A single glutamate, set in a helix and hydrogen-bonded by three consecutive antibody residues, marks this site on an antitoxin Xre/MbcA/ParS-like toxin-binding domain-containing protein from Sphingomonadales. The binder is an antibody Fv, numbered sequentially along each chain.

Target sequence: MRSNRKTTSRLSQAAARRQGEVTQFAITVLGREAAIEFMNANNAMLGARPIDLVVASDAGRALVEGALSETSSRDAAPERE

Starting design: VH: QVQLQESGPGLVKPSQTLSLTCSFSGFSLSSRSSGVGWIRQPSGKGLEWLAHILYNDKKYYNPSLKSRLTISKDTSKNQVSLKITSVTAADTAVYFCAHIGRFSRTIDYWGQGTLVTVSS VL: DIQMTQSTSSLSASVGDRVTITCRASQSINNDLNWYQQKPGKAVKLLIYYTDDLASGVPSRFSGSGSGTDYTLTISSLQQEDFATYFCQQSFSLPLTFGQGTKLEIK

Computed backbone of the complex, before any changes:
């Protein structure tokens, strides 16, 4: 988990927990550097940055976990288009 | 410290193939977050993305030049190459290589560029 | 293809001025908009990515804003070293495309 300590003072405990857990899952799937980039980059299939979806809701978390699971099974990484 | 350096012929005659090499350090194309690409700028004009290649050999080309472009990498040498076939004066430009993020497609580190002139 | 337009090709300003440079996309790009600085003889430098995130080492006088099709780069108090050409660029879809650039000159 890369530090976003300046912004966590505004996150609820639930949102912070979702962010940490999903980021760790992304690290498992992609490795640390690619996971950080994935979480913070607009994803065309999701229509948003994964981190914004995860912070926003449990439904957003589920969408991001689905995208990561698809990435894991393909190993080729999702492409934005 | 990420650094990229372009190497090219300087002068190319019309109809020939332009070959460029990017040598880089401070990152590796074995990194699953990395890509390297090429951007050009004709004198006094805007920037045009040409192509980029990712760590997993996935390649992307600007469709306006796609049939003339070939991008390739040598991960062990930290090099990426671009070839442009059938050049004309319109291909005269400064050519930059750059690091491009796999997911963000942000062009976060650029070389200084190399001028290629297409002239008889 | 998404066309990026910087309607102002050249802008004159003095040190200390607040400067705003605009960029318009031909379609919504979901905040996937970056800003770059180009000076003669130097490598192009990323300033801002994803509309408003500052790249590492970029002074806080630079900021970005916008959404949908309309984006801006703001320099809150212009410094001598800020005279350069500024490009916007969208990462939303391939081909990656740039604005034509806005040259910021000393008044």
């Amino acid at each position: 988990m890369r530090s976003n300590r300046k912004t966590t003072s505004r996150l609820s405990q639930a949102a912070a927990r979702r962010q940490g857990e999903v980021t760790q899952f992304a690290i498992t799937v992609l490795g640390r550097e690619a996971a950080i980039e994935f979480m913070n980059a607009n994803n065309a299939m999701l229509g948003a940055r994964p981190i914004d979806l995860v912070v926003a809701s449990d439904a957003g978390r589920a969408l991001v976990e689905g995208a990561l699971s698809e990435t894991s099974s393909r190993d080729a990484a999702p492409e934005r288009e | 410290q990420v650094q990229l350096q372009e190497s090219g012929p300087g002068l190319v005659k019309p109809s020939q193939t332009l070959s460029l090499t990017c040598s880089f350090s401070g990152f590796s194309l074995s990194s699953r977050s990395s890509g390297v690409g090429w951007i050009r700028q004709p004198s006094g004009k805007g920037l045009e993305w040409l192509a980029h290649i990712l760590y997993n050999d996935k390649k992307y080309y600007n469709p306006s030049l796609k049939s003339r472009l070939t991008i390739s990498k040598d991960t062990s040498k930290n090099q990426v190459s671009l070839k442009i076939t059938s050049v004309t004066a319109a291909d005269t430009a400064v050519y930059f290589c750059a690091h491009i993020g796999r997911f963000s497609r942000t062009i976060d580190y650029w070389g200084q560029g190399t001028l290629v002139t297409v002239s008889s | 293809d998404i066309q990026m337009t910087q309607s102002t090709s050249s802008l004159s300003a003095s040190v200390g001025d607040r400067v705003t440079i605009t960029c318009r996309a031909s379609q919504s790009i979901n905040n996937d908009l970056n800003w770059y600085q180009q000076k003669p003889g130097k490598a192009v430098k990323l300033l801002i990515y994803y509309t408003d995130d500052l790249a590492s080492g970029v002074p806080s006088r630079f900021s970005g804003s916008g959404s949908g099709t309309d984006y801006t780069l703001t320099i809150s108090s212009l410094q001598q070293e800020d005279f350069a050409t500024y490009f916007c660029q969208q990462s939303f879809s391939l081909p990656l495309t740039f604005g034509q650039g806005t040259k910021l000159e000393i008044k």

All structures and binding changes described here come from computation, and none has been measured at the bench.

In the starting model, that glutamate, target Glu37, is held by heavy-chain Arg102, Phe103 and Ser104 of CDR-H3. CDR-H1 lies against target Leu30, Glu33 and Ala34, while the light chain meets target loop residues Asn42, Gly47 and Arg49. Each candidate is made from, and compared with, the incumbent, meaning the best design so far.

## Candidate 1

Heavy-chain Ser33Ala + Tyr55Trp + light-chain Phe92Tyr is flagged for a large predicted loss of affinity. In the incumbent, Ser33 rests on target Glu33 and Ala34, Tyr55 grazes target Asp75, and Phe92 grazes target Asn42. The variant cannot be placed reliably, so its contacts are unknown and no single substitution can be blamed.

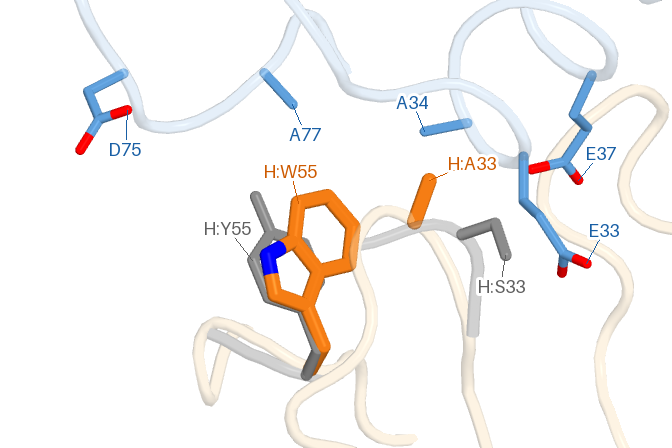
Heavy-chain Ser33Ala + Tyr55Trp is overlaid on the incumbent's pose, with old side chains gray, new ones orange, and target residues, including Glu33, Ala34 and Asp75, blue. Each close-up shows one of several predicted models, with close polar atoms joined by dashes; only those that persist from model to model count as bonds in the text.

## Candidate 2

For heavy-chain Arg32Ser + Ser33Gly + Arg105Lys, predicted affinity is sharply down. Arg32 lies along target Leu30 and hydrogen-bonds to its backbone, whereas Arg105 has no stable target partner. No dependable complex emerges, but shortening two adjacent CDR-H1 side chains plausibly strips that loop of its packing surface.

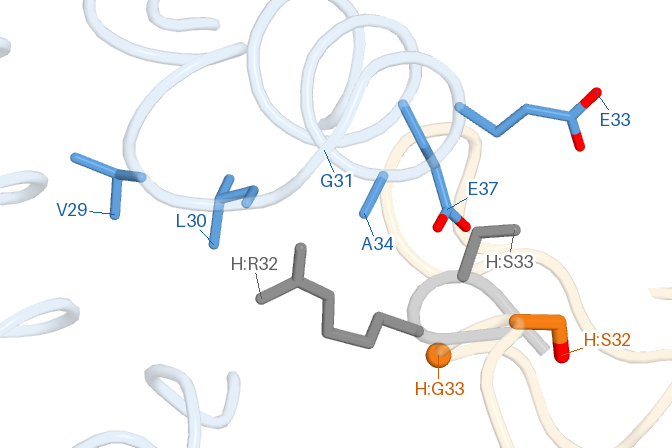
Heavy-chain Arg32Ser + Ser33Gly is overlaid on the incumbent's pose beside target Leu30, Glu33 and Ala34.

## Candidate 3

Following heavy-chain Ser33Asp + Gly101Ala + light-chain Phe92Met, the binder is predicted to bind much more weakly. Its placement is uncertain. Asp33 would bring a negative charge beside target Glu33, and Ala101 would add a methyl group near target Glu37. Repulsion and crowding are both possible, though neither is isolated.

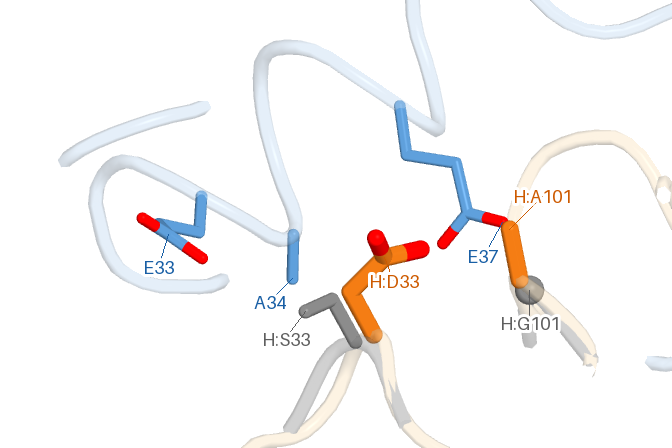
Heavy-chain Ser33Asp + Gly101Ala is superposed on the earlier pose near target Glu33, Ala34 and Glu37.

## Candidate 4

Once light-chain Asn30Tyr is made, the binder is expected to grip the target far more loosely than the incumbent does. The CDR-L1 asparagine hydrogen-bonds to target Asn42 and the backbone of target Gly47, and the variant has no trustworthy pose. A bulky ring probably cannot reproduce the compact amide's fit against this loop.

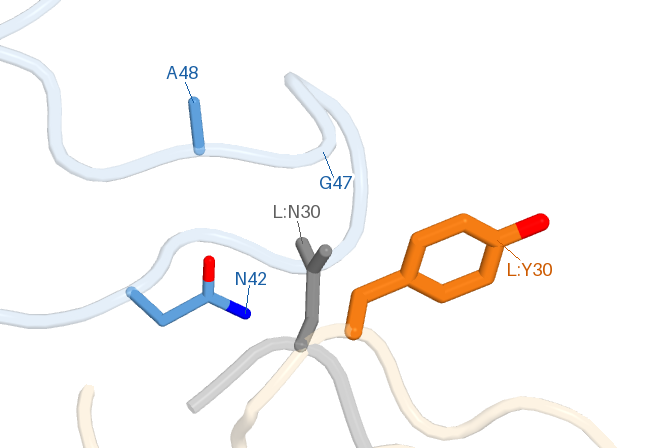
Light-chain Asn30Tyr is shown with target Asn42, Gly47 and Ala48.

## Candidate 5

The heavy-chain Gly101Ile + Ser104Ile + light-chain Ser91Thr variant is modelled as binding far less tightly than the incumbent. Ser104 bonds to target Glu37 through both backbone and hydroxyl, Gly101 only brushes it, and Ser91 makes no lasting contact. The new interface is unresolved, but losing the hydroxyl and placing branched hydrocarbons around a carboxylate are likely costs.

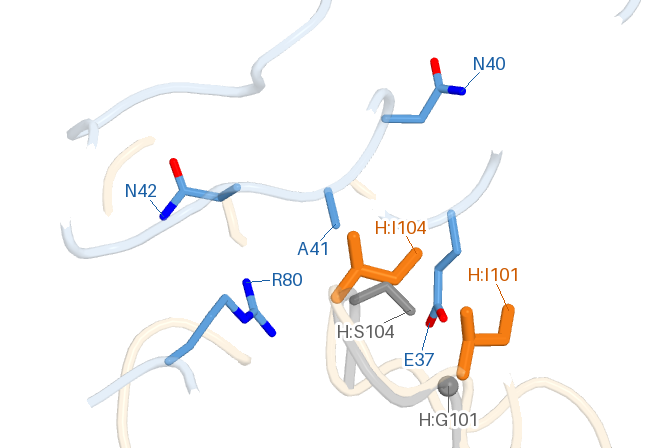
Heavy-chain Gly101Ile + Ser104Ile is overlaid on the incumbent's pose near target Glu37, Asn40 and Ala41.

## Candidate 6

The heavy-chain Arg32Tyr variant shows greatly reduced computed binding and no reliable docking. Arginine offers a flexible stem to target Leu30 and a hydrogen bond to its backbone. A rigid, neutral ring appears to be a poor replacement.

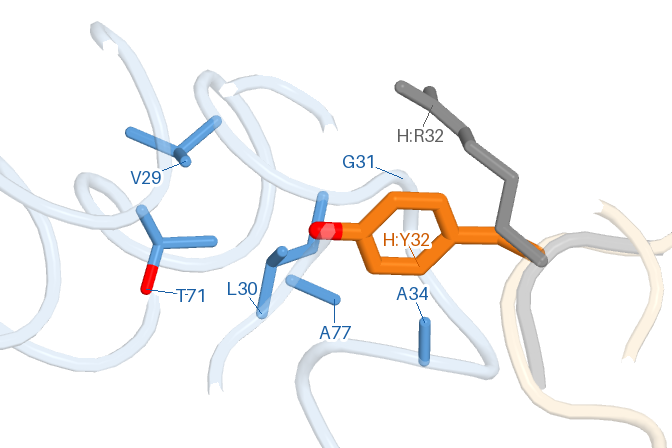
Heavy-chain Arg32Tyr is superposed on the earlier pose beside target Val29, Leu30 and Ala34.

## Candidate 7

The prediction flags heavy-chain Phe103Lys for a large loss of affinity. This CDR-H3 phenylalanine nestles among target Leu30, Ala34, Glu37 and Phe38, a largely nonpolar helical surface. Lysine yields no credible complex, presumably because it gives up the broad ring and brings a charge into that patch.

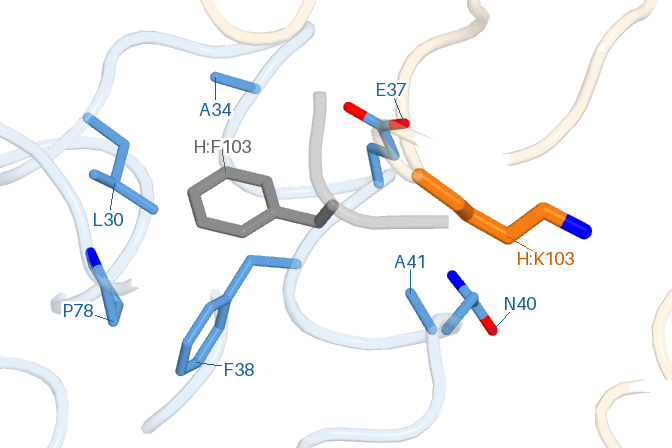
Heavy-chain Phe103Lys is overlaid on the incumbent's pose among target Leu30, Ala34, Glu37 and Phe38.

## Candidate 8

For heavy-chain Ser33Ala + Thr106Lys + light-chain Phe92Tyr, predicted affinity is sharply up, and all three substitutions pass into a new incumbent. Their contacts do not explain the gain. Ala33 rests on target Glu33 and Ala34 as serine did, position 106 still has no stable partner, and Tyr92 still only grazes target Asn42.

Candidate 1 shares two of these substitutions, so the contrast could reflect harm from heavy-chain Trp55, help from heavy-chain Lys106, or both.

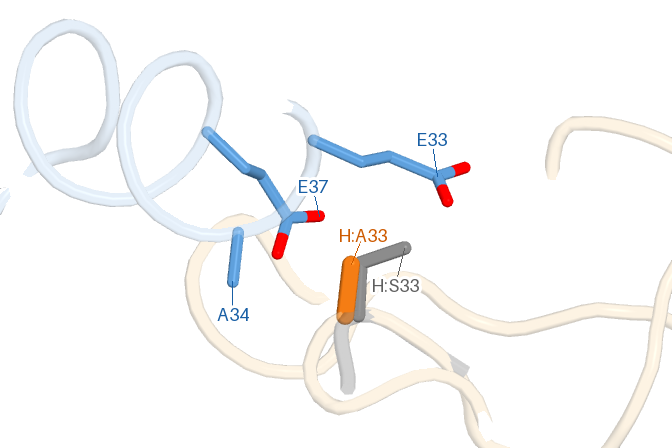
Heavy-chain Ser33Ala is shown with target Glu33, Ala34 and Glu37.

## Candidate 9

Following heavy-chain Tyr55Trp + Ser104Asp + light-chain Asp53Glu, modelled binding is much weaker, with no settled pose. In the incumbent, Tyr55 now hydrogen-bonds to target Asp75, while Asp53 only skims target Lys6 and Arg49. Asp104 is a natural suspect because it would face target Glu37 with a like charge, although Trp55 may also contribute.

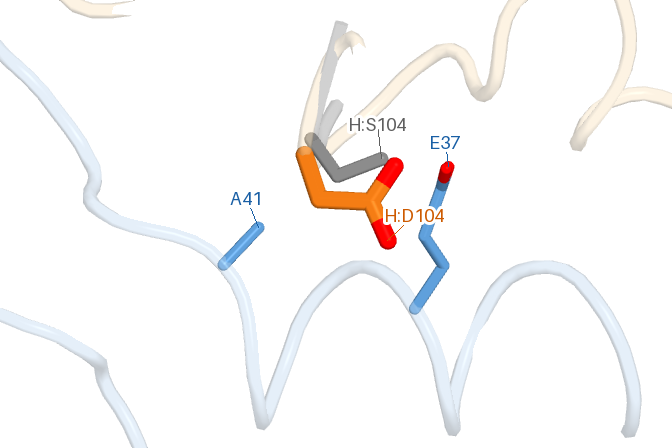
Heavy-chain Ser104Asp is superposed on the earlier pose beside target Glu37 and Ala41.

## Candidate 10

Once light-chain Asp32Glu + Tyr49Phe + Tyr92Trp is introduced, the expected grip is far looser than the incumbent's. Asp32 and Tyr92 lightly touch target Asn42, and framework Tyr49 has no persistent contact. The variant cannot be positioned with confidence. Two larger side chains might crowd the target loop, but such faint contacts explain little.

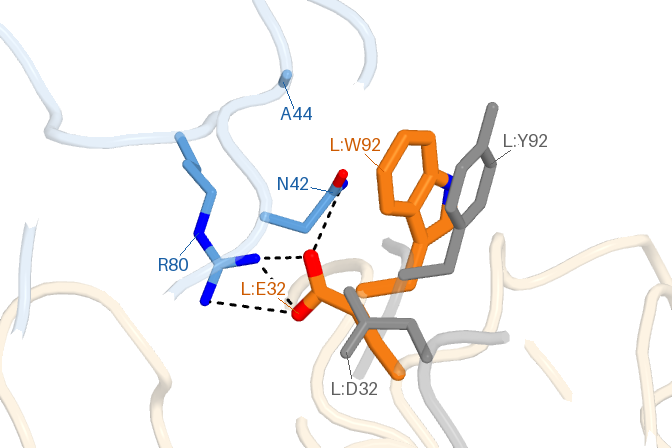
Light-chain Asp32Glu + Tyr92Trp is shown with target Asn42, Ala44 and Arg80.

## Candidate 11

The heavy-chain Lys59Tyr + Ser104Tyr + light-chain Asp53Asn variant is predicted to bind far less tightly than the incumbent. Of the replaced residues, only Ser104 is firmly engaged, at target Glu37. Tyrosine keeps a hydroxyl but holds it much farther out, which may spoil that fit. No reliable complex is available to confirm this.

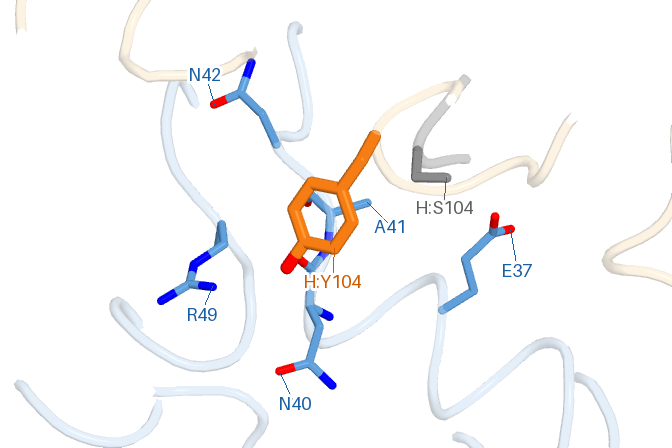
Heavy-chain Ser104Tyr is overlaid on the incumbent's pose near target Glu37, Ala41 and Asn42.

## Candidate 12

The heavy-chain Tyr55Asn variant shows improved computed binding and becomes the incumbent. The CDR-H2 tyrosine's hydrogen bond to target Asp75 disappears, and asparagine forms no stable contact in its place, so direct contacts do not account for the gain.

In the resulting design, target Asp75 forms salt bridges with heavy-chain Arg32 and Arg102 and a hydrogen bond with heavy-chain Asn56. A smaller residue at 55 may leave these partners more room.

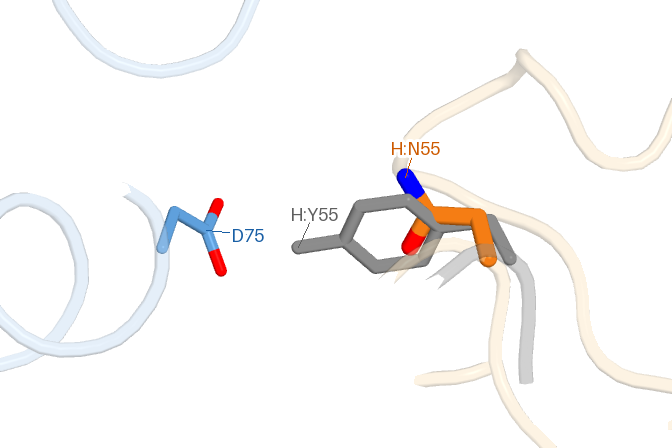
Heavy-chain Tyr55Asn is shown with target Asp75.

## Candidate 13

Heavy-chain Lys58Tyr + Phe103Val + Ser104Asn is flagged for a large loss of predicted affinity, and its docking is indeterminate. Lys58 merely brushes target Glu79 and Glu81, whereas the packing of Phe103 now extends to target Thr71. Valine probably underfills that patch, and Asn104 may misalign the bonds to target Glu37, but the effects cannot be separated.

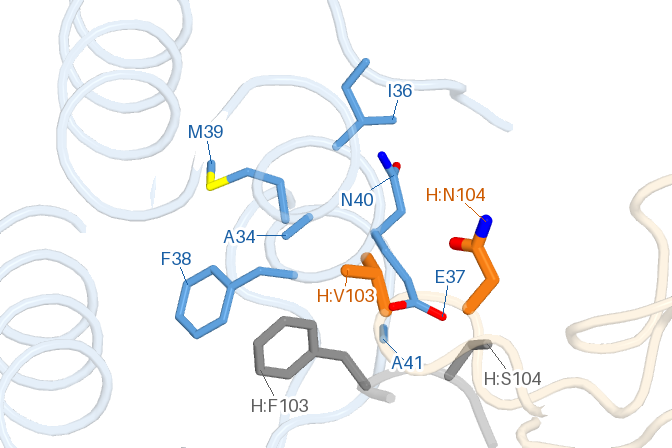
Heavy-chain Phe103Val + Ser104Asn is superposed on the earlier pose near target Ala34, Glu37 and Phe38.

## Candidate 14

For light-chain Asn30Asp, predicted affinity is down. The hydrogen bond to target Asn42 dwindles to a glancing contact. Aspartate matches asparagine in size but adds a charge and lacks its donor group, which suggests that the neutral amide matters as well as the shape.

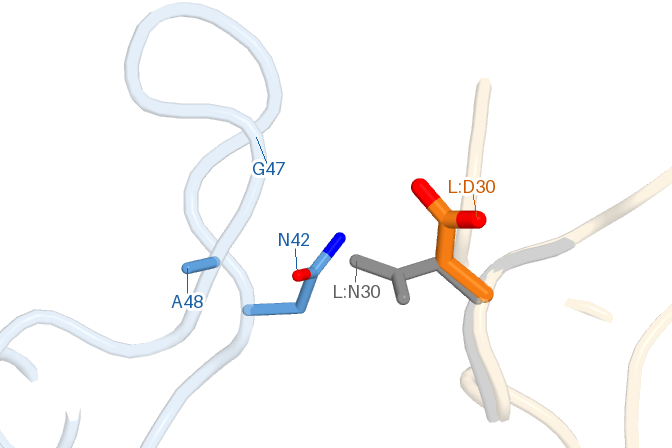
Light-chain Asn30Asp is shown with target Asn42, Gly47 and Ala48.

## Candidate 15

Following light-chain Asp53Gln, the binder is predicted to bind about as strongly as before, and the incumbent stays. This CDR-L2 aspartate, salt-bridged to target Arg49 in the starting design, now only skims target Asn4. Glutamine makes no lasting contact, so little appears to be lost or gained.

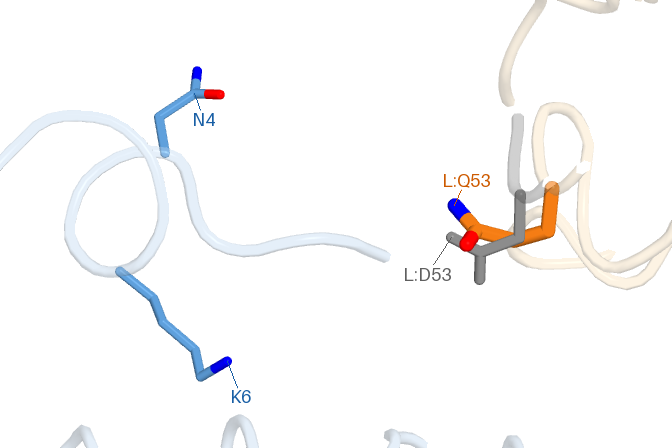
Light-chain Asp53Gln is shown with target Asn4 and Lys6.

## Candidate 16

Once heavy-chain Arg32Tyr is made in the present incumbent, the binder is expected to grip far more loosely. Arginine here bonds to the backbone of target Val29, lies on target Leu30 and forms a salt bridge with target Asp75. Tyrosine instead contacts target Leu30, Ala34, Asp75 and Ala76 and bonds to the Asp75 backbone.

The pose also shifts: heavy-chain Asn56 and Arg102 lose their bonds to target Asp75, and heavy-chain Phe103 leaves target Thr71. Broader local packing apparently cannot repay the loss of this polar network.

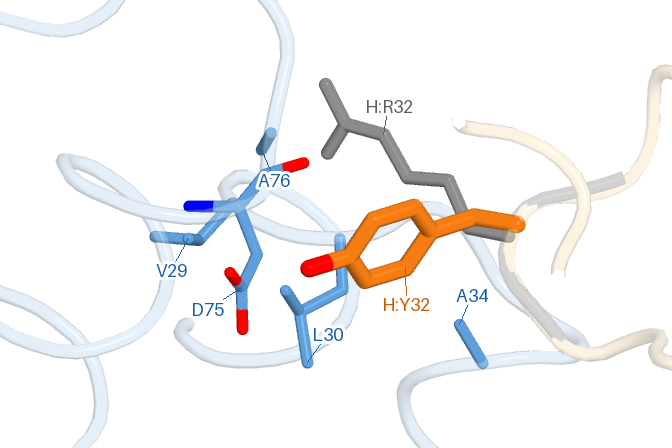
Heavy-chain Arg32Tyr is shown with target Val29, Leu30, Asp75 and Ala76.

## Candidate 17

The heavy-chain Gly101Asn variant is computed to bind far less tightly than the incumbent, with no dependable pose. Glycine hardly touches target Glu37, so its value may lie in leaving space or permitting the CDR-H3 backbone shape. Either reading fits the losses in the candidates that include alanine or isoleucine here.

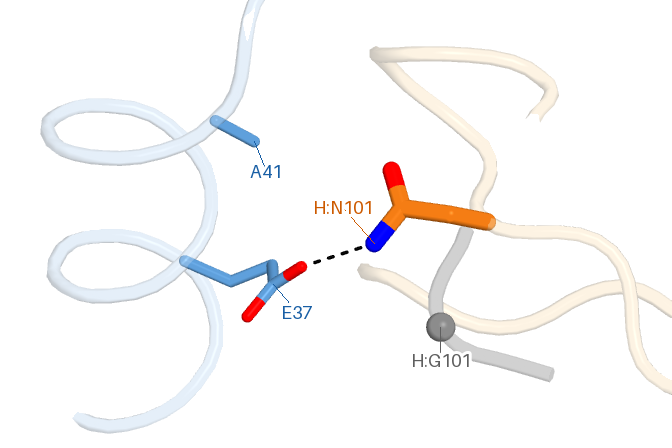
Heavy-chain Gly101Asn is shown with target Glu37 and Ala41.

## Candidate 18

The heavy-chain Arg32Gly + Phe103Tyr + light-chain Asp53Arg variant shows greatly reduced predicted binding and cannot be placed reliably. Gly32 removes the side chain that reaches target Val29, Leu30 and Asp75. Tyr103 would add a hydroxyl to a mostly nonpolar patch, and Arg53 reverses a peripheral charge. Their individual shares are unknown.

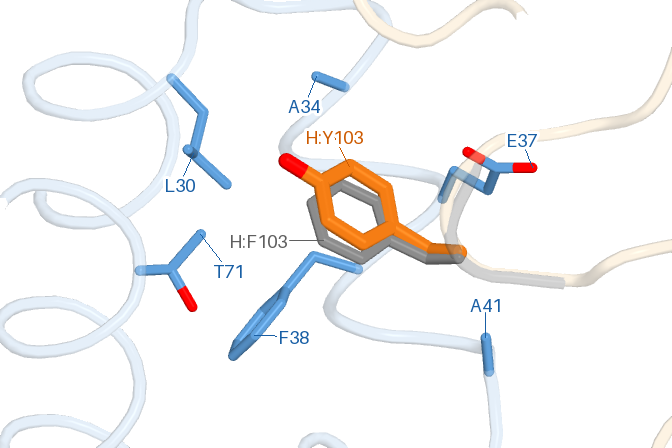
Heavy-chain Phe103Tyr is overlaid on the incumbent's pose among target Leu30, Ala34, Phe38 and Thr71.

## The resulting design

The best design overall is candidate 12, carrying heavy-chain Ser33Ala + Tyr55Asn + Thr106Lys + light-chain Phe92Tyr. Its predicted binding is far better than the starting design's, and its interface is modelled with moderate confidence.

Final sequence: VH: QVQLQESGPGLVKPSQTLSLTCSFSGFSLSSRASGVGWIRQPSGKGLEWLAHILNNDKKYYNPSLKSRLTISKDTSKNQVSLKITSVTAADTAVYFCAHIGRFSRKIDYWGQGTLVTVSS VL: DIQMTQSTSSLSASVGDRVTITCRASQSINNDLNWYQQKPGKAVKLLIYYTDDLASGVPSRFSGSGSGTDYTLTISSLQQEDFATYFCQQSYSLPLTFGQGTKLEIK

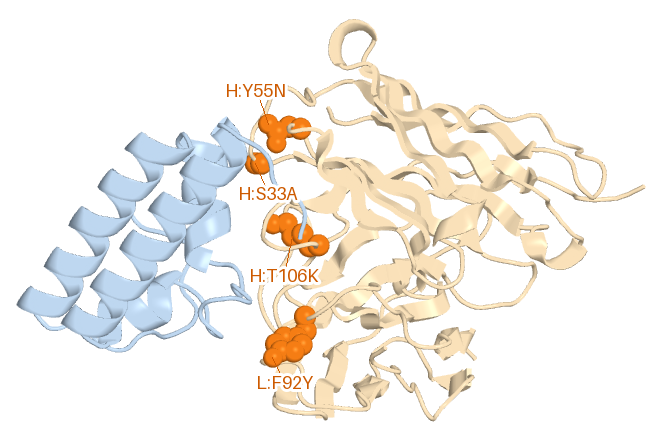
The whole final complex is shown with the target pale blue, the binder pale orange, and side chains that differ from the start as orange spheres.

The predictions favor a CDR-H3 that holds target Glu37 with the backbone of heavy-chain residues 102 to 104 and the small hydroxyl of Ser104. They also favor glycine at heavy-chain 101 and phenylalanine at heavy-chain 103, where the ring covers target Leu30, Ala34, Phe38 and Thr71. Heavy-chain position 32 is best served by arginine, which joins heavy-chain Arg102 and Asn56 around target Asp75. Nearby, asparagine is preferred to tyrosine at heavy-chain 55, and a small neutral residue at heavy-chain 33 fits against target Glu33 and Ala34.

At the target loop, the predictions favor the neutral amide of light-chain Asn30, which shares target Asn42 with light-chain Asp32. Light-chain Tyr50 against target Arg49, light-chain Asp52 paired with target Lys6, and heavy-chain Ser31 bonded to target Glu33 complete the modelled interface, though these three are untested by substitution. Light-chain position 53 tolerates glutamine.

The clearest things to avoid, according to the predictions, are tyrosine at heavy-chain 32, asparagine at heavy-chain 101, lysine at heavy-chain 103, and a ring or an acid at light-chain 30. Less directly, the combined substitutions argue against acidic side chains facing target Glu33 or Glu37, and against added bulk at heavy-chain 104.